Mutants of a nanobody against a mimivirus TFIIS central domain

The target is the TFIIS central domain of the transcription factor S-II-related protein from Acanthamoeba polyphaga mimivirus: ISDKEREIVIEQLLEFFPKKKNCKDIEKGIYDFTKQYCKSDNSYLRLAQAIYIDCAKNIMFNLKDENNHTIKKIKKLIDKNKYNAYNLAFLNPEELNKDNWIKIIARKQMTEETLNQMATV

The starting binder is a nanobody, numbered sequentially along its chain: QWQLVESGGGLVQAGGSLRLSCTASGFDLSYFPLGWYRQTAGNEREWVAFIGTYGDTEYADSVKGRFTISRDNAKNTVYLQMNSLKPEDTAVYYCATLVGLFRRVGSWGQGTPVTVSS

Backbone model:
């Protein structure tokens, strides 16, 4: 993954986030997620560039999706410094669908404060 | 490569205090919310404390007022100050990075044992 490719992703994220710091943090999350994903399975080491680009494209696709109300609320939280932009790349697809939230919450034994925050998303 | 290492555990008398540390290597801990968990033999890990990336903290009812979580991003470290320790606090203590919307564990530390004698 080249420095040029990383800067292109940061520049593309500016369409969605007014603060460049958030764009840099999201890209750092994509980069770090890709490196950790590739290390967990040696068969993926040769595909690191493709996995990086795919992760970036999926994030931007979700941000453009008019029907994805969960990602829109996450964006608002990032803009308000209530959710760390770096962690956007670490979301599971399961978490983006509110129908799965009851099951996720039951498995994780989260605090009441966390439950209240996520219930409003 | 990405590692969390807990330290500061040991043997202490009831009513005593310990300070646990969780230091990250290979990554920047400031990007992650963190949790402390504890485990006794034959049981599942129990959540103890939480610290968010913006300094917000939460505690299990069993430790409120006795335990304090804090972080020092310059040292890439999170602390658990444990005061007024009780024998039921005896466990192996683990730190963990948290990810996603529902505080899913991303990475676990190896654990540090704490024994509180009567």

All structures and effects on binding here are computational predictions, not measurements.

Would you keep or drop p.Phe102Asn, a CDR3 mutant of the starting template? Either way; predicted binding hardly shifts. Phe102 lies against target Glu95, Trp101, Ile104, Ile105 and Met118, whereas the smaller asparagine keeps only Trp101 and Ile105. The binder also moves, bringing its Trp2 and Phe32 onto target Phe90 and its Tyr37 onto target Met118, which may offset the loss. The template, meaning the best design so far, stays the same.

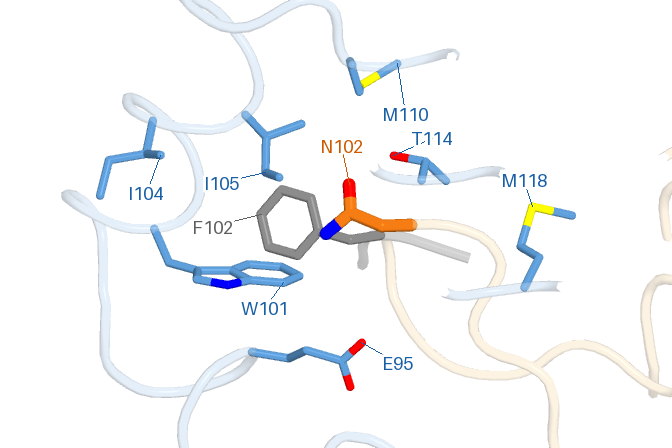
The p.Phe102Asn site, with the old side chain in gray, the new one in orange and target residues, including Glu95, Trp101, Ile104 and Ile105, in blue. Throughout, dashed lines are the polar contacts of just the one model drawn; the text follows the consensus of the predictions, so the two can differ.

Does p.Glu58Gln, in CDR2, weaken or strengthen the binder's grip? It weakens the predicted grip greatly and is dropped. Glu58 rests against target Thr111, but with glutamine the binder cannot be placed reliably. The mutation removes a negative charge while keeping nearly the same shape, and the one contact does not explain so large an effect.

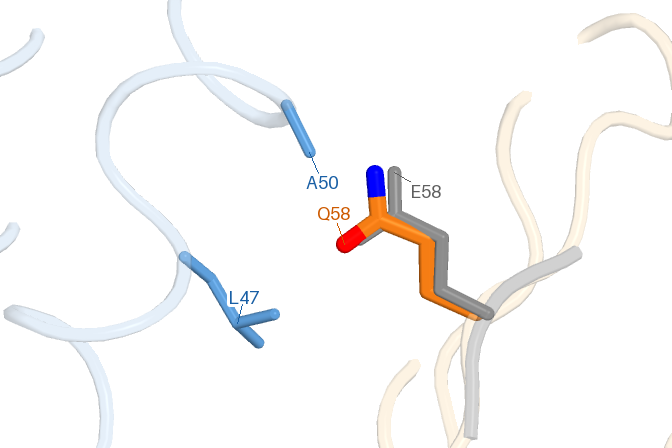
The p.Glu58Gln site with target Leu47 and Ala50, the old binder overlaid on the new pose.

Does p.Glu58Lys weaken binding? No, predicted binding looks about the same, and the template keeps Glu58. The binder adopts a different pose, in which Lys58 has left target Thr111 and only grazes target Ala50. Since reversing the charge is tolerated, a simple need for an acid cannot account for the glutamine result.

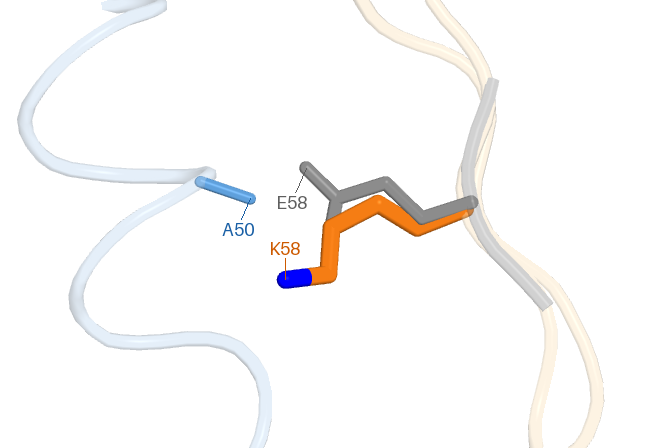
The p.Glu58Lys site with target Ala50, the old binder overlaid on the new pose.

Is binding better after p.Pro33Ser, in CDR1, or not? It is predicted to be far worse, so the mutation is discarded. Pro33 makes only glancing contact with target Asn87, yet the serine mutant has no dependable pose. Serine may loosen a loop that proline restrains, but the contacts themselves offer no explanation.

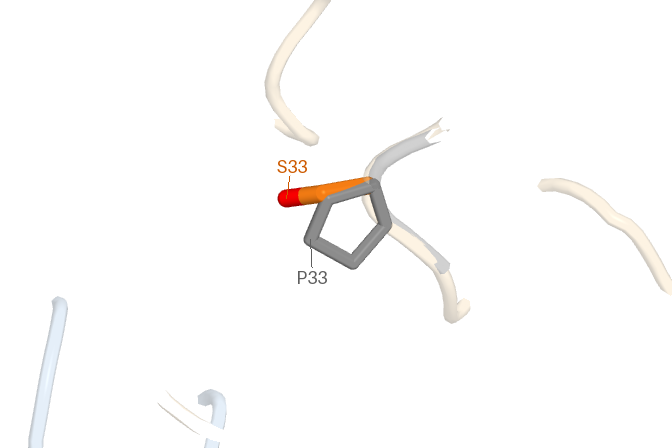
The p.Pro33Ser site, the old binder overlaid on the new pose, with no target residue near enough to draw.

Does the CDR3 mutant p.Phe102Asp outperform the template? Yes, it is predicted to bind slightly better, and it becomes the new template. Aspartate gives up the largely hydrophobic patch around target Trp101 and forms a salt bridge with target Lys98. Asparagine, similar in size but neutral, brings no gain, which suggests that the charge helps. The pose shifts too: binder Trp2 gains a hydrogen bond to target Gln36 and, along with binder Phe32, meets target Phe90. In exchange, binder Trp2 leaves target Asp32, binder Leu101 leaves target Leu91, and binder Tyr31 loses its backbone hydrogen bond to target Asn87.

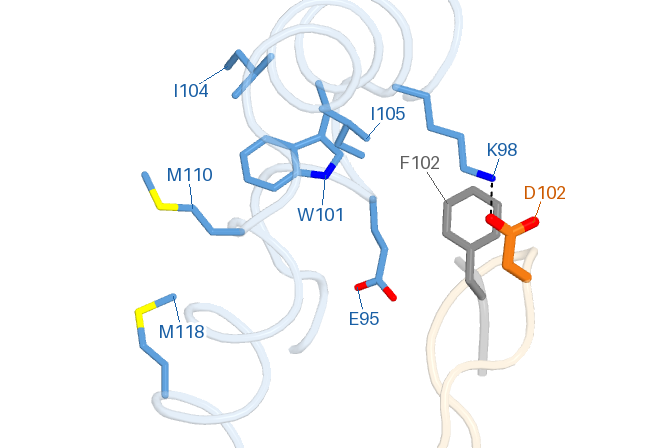
The p.Phe102Asp site with target residues including Glu95, Lys98, Trp101 and Ile105.

Suppose you are deciding whether to order the CDR1 mutant p.Tyr31Trp: does it bind better or worse than the template? Far worse, by prediction, so Tyr31 stays. The tyrosine sits against target Lys28 and Tyr86, while the tryptophan mutant finds no convincing placement. Both residues are aromatic, but the larger double ring may not fit this surface.

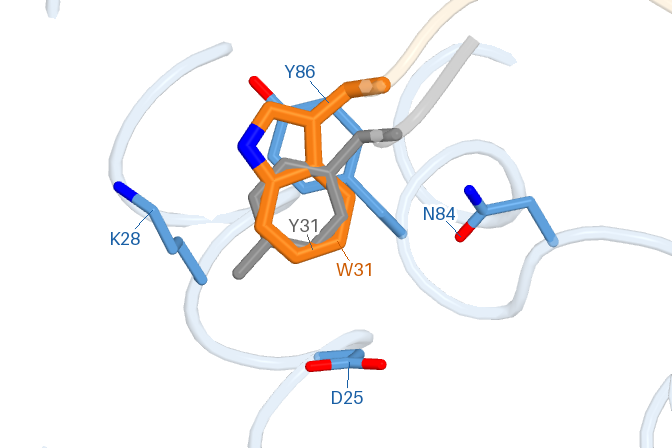
The p.Tyr31Trp site with target Asp25, Lys28, Asn84 and Tyr86.

Would you keep or drop p.Phe32Tyr, also in CDR1? Drop it; predicted binding suffers badly. Phe32 nestles against the rings of target Tyr86 and Phe90, and with tyrosine the pose becomes uncertain. The only addition is a hydroxyl, which may crowd this aromatic cluster or be buried without a hydrogen-bond partner.

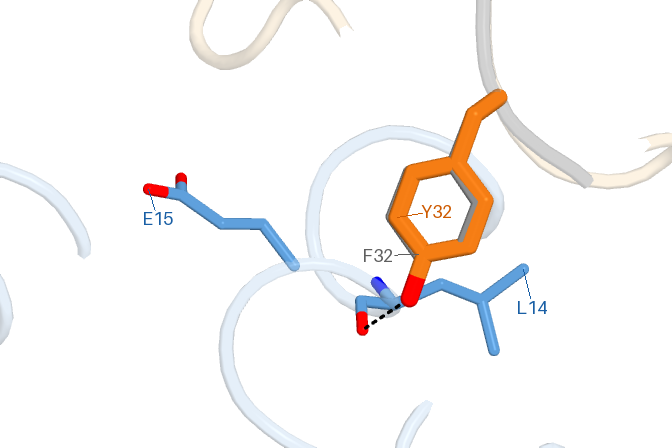
The p.Phe32Tyr site with target Leu14 and Glu15, the old binder overlaid on the new pose.

Does p.Pro33Asp, in CDR1, weaken or strengthen the grip? It strengthens the predicted grip and joins p.Phe102Asp in the template. Proline skims target Asn87 and aspartate merely skims target Tyr83, so direct contact does not explain the gain. Nearby, binder Tyr31 recovers its backbone hydrogen bond to target Asn87 as binder Gly100 loses its own, and binder Phe32 leaves target Phe90. The benefit may come from how the loops settle. Proline's rigidity appears dispensable, although serine shows that not every small polar replacement will do.

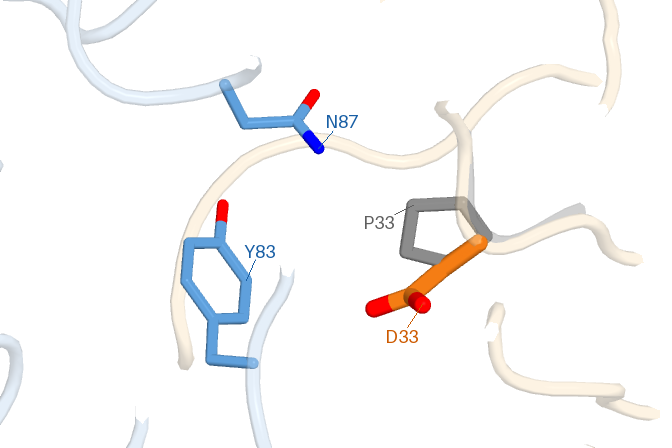
The p.Pro33Asp site with target Tyr83 and Asn87.

Does p.Tyr31Gly, in CDR1, weaken binding? Yes, it is predicted to, and the template is unchanged. Glycine keeps the backbone hydrogen bond to target Asn87 but has no side chain to lay against target Tyr86. Binder Tyr54 also slips off target Lys82 and Tyr83. These losses seem to outweigh a regained contact between binder Phe32 and target Phe90 and a new hydrogen bond from binder Thr53 to target Asn84.

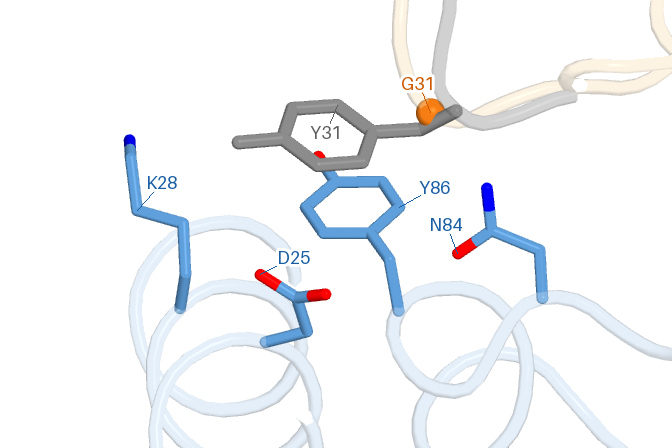
The p.Tyr31Gly site with target Asp25, Lys28, Asn84 and Tyr86.

Is binding better after p.Tyr54Leu, in CDR2, or not? Computed binding is far worse, so Tyr54 stays. The tyrosine spans target Asn81, Lys82 and Tyr83, whereas leucine scarcely reaches Asn81, suggesting that a branched side chain cannot replace the broad ring. Binder Thr53 parts from target Asn84, and binder Asp102 loses its salt bridge to target Lys98. New contacts from binder Gln1 and Trp2 to target Lys39, and a backbone hydrogen bond between binder Tyr31 and target Asn84, do not compensate.

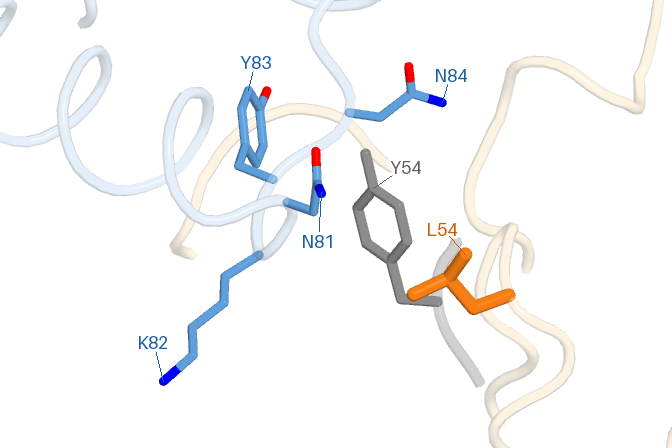
The p.Tyr54Leu site with target Asn81, Lys82, Tyr83 and Asn84.

Does the CDR3 mutant p.Leu101Ile outperform the template? No, it is predicted to underperform and is set aside. Leu101 fits against target Lys73, Ile74, Leu77 and Tyr83, and isoleucine retains only Lys73. The two are the same size, so branching closer to the backbone probably spoils the fit. A new hydrogen bond from binder Gln1 to target Lys39 and a contact between binder Val99 and target Asn87 do not rescue it.

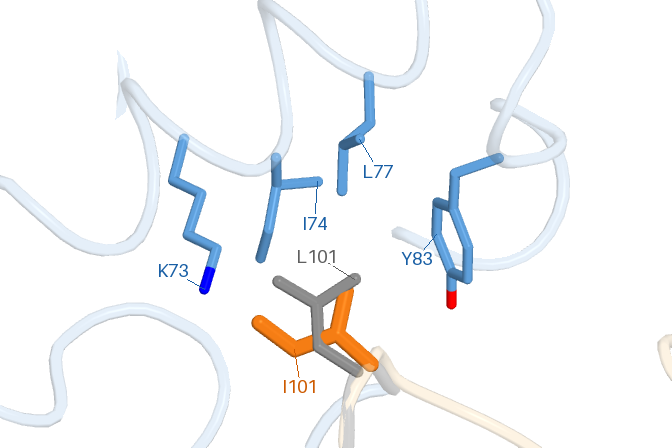
The p.Leu101Ile site with target Lys73, Ile74, Leu77 and Tyr83.

If you ordered the CDR2 mutant p.Tyr54Asp, should you expect better or worse binding than the template's? Worse; predicted binding drops, and the mutation is not kept. Aspartate loses the ring's contacts with target Asn81, Lys82 and Tyr83 and finds no consistent partner, even in the oppositely charged lysine. Binder Thr53 and Leu101 also lose target Asn84 and Tyr83, respectively. As with leucine, the missing ring is the likely cause.

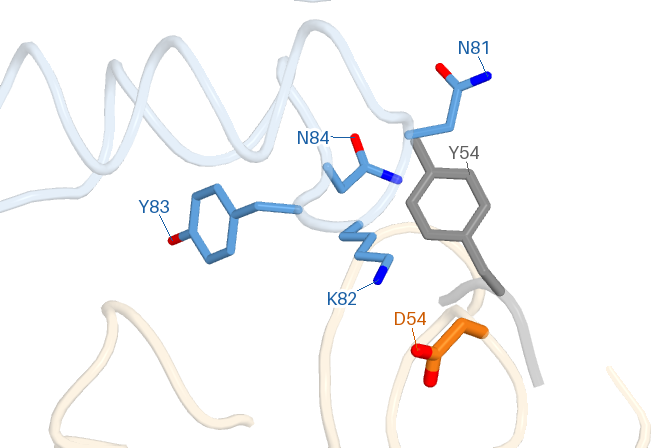
The p.Tyr54Asp site with target Asn81, Lys82, Tyr83 and Asn84.

Would you keep or drop p.Tyr31Ile, in CDR1? Drop it; modelled binding falls steeply. Tyr31 supplies packing against target Tyr86 and a backbone hydrogen bond to target Asn87, while the isoleucine mutant yields no trustworthy pose. Taken with tryptophan and glycine, this suggests that the site suits a single flat ring, and that ill-fitting bulk may cost more than an empty space.

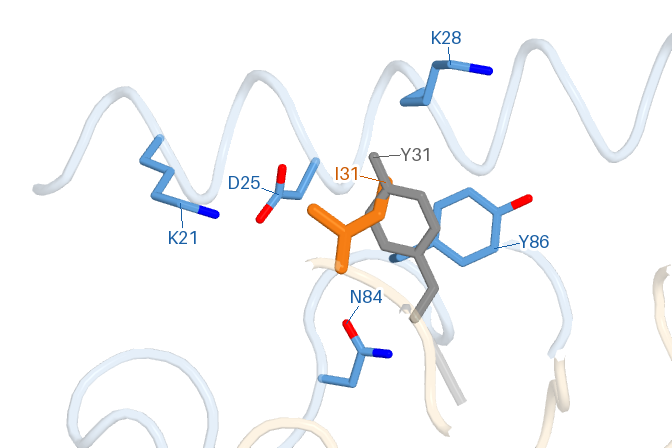
The p.Tyr31Ile site with target Lys21, Asp25, Lys28, Asn84 and Tyr86.

Does p.Val99Leu, in CDR3, weaken or strengthen the grip? It slightly strengthens the predicted grip and enters the template. Valine touches target Phe90 and Leu91, while leucine keeps Phe90 and trades Leu91 for Asn87. Its extra reach may suit this surface, though binder Leu101 loses target Leu77 and Tyr83, which could limit the gain.

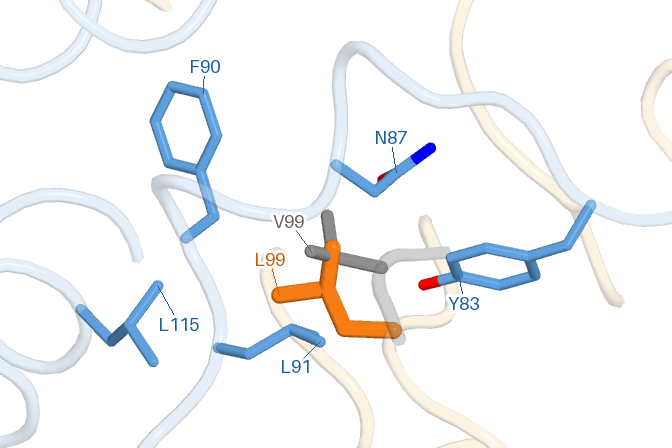
The p.Val99Leu site with target residues including Asn87, Phe90 and Leu91.

The best design overall carries p.Pro33Asp, p.Val99Leu and p.Phe102Asp. It is predicted to bind far better than the starting binder, with moderate confidence in the modelled interface.

Its sequence is: QWQLVESGGGLVQAGGSLRLSCTASGFDLSYFDLGWYRQTAGNEREWVAFIGTYGDTEYADSVKGRFTISRDNAKNTVYLQMNSLKPEDTAVYYCATLLGLDRRVGSWGQGTPVTVSS

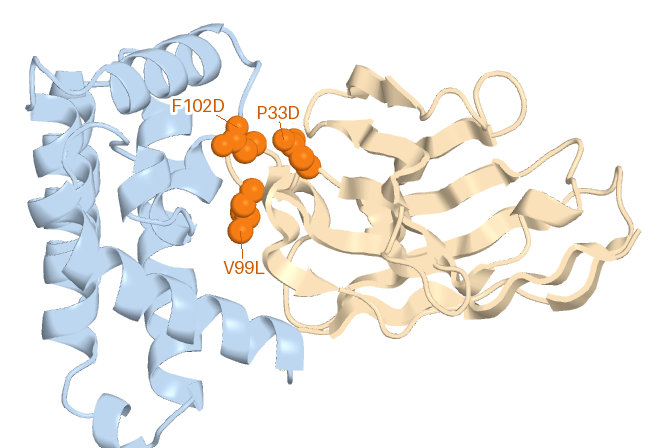
The whole final complex, with the target in pale blue, the binder in pale orange and the side chains that differ from the start as orange spheres.

The predictions favor a binder that covers the target from Asn81 to Phe90 with closely fitting, mostly aromatic side chains. Binder Tyr31 and Phe32 meet target Tyr86, binder Tyr54 spans target Asn81 to Tyr83, and binder Leu99 and framework Trp2 share target Phe90. Leucine is also preferred at binder position 101, against target Lys73 and Ile74. Two salt bridges add to this packing, binder Asp102 with target Lys98 and binder Arg104 with target Glu95, although no mutant tests Arg104 or Trp2. Aspartate is favored at binder position 33, apparently for indirect reasons.

In the binder, the predictions argue against replacing Tyr31 or Tyr54, adding a hydroxyl to Phe32, or placing isoleucine at 101, serine at 33 or glutamine at 58. Against this target, even a chemically conservative mutation can be expected to cost a great deal of binding.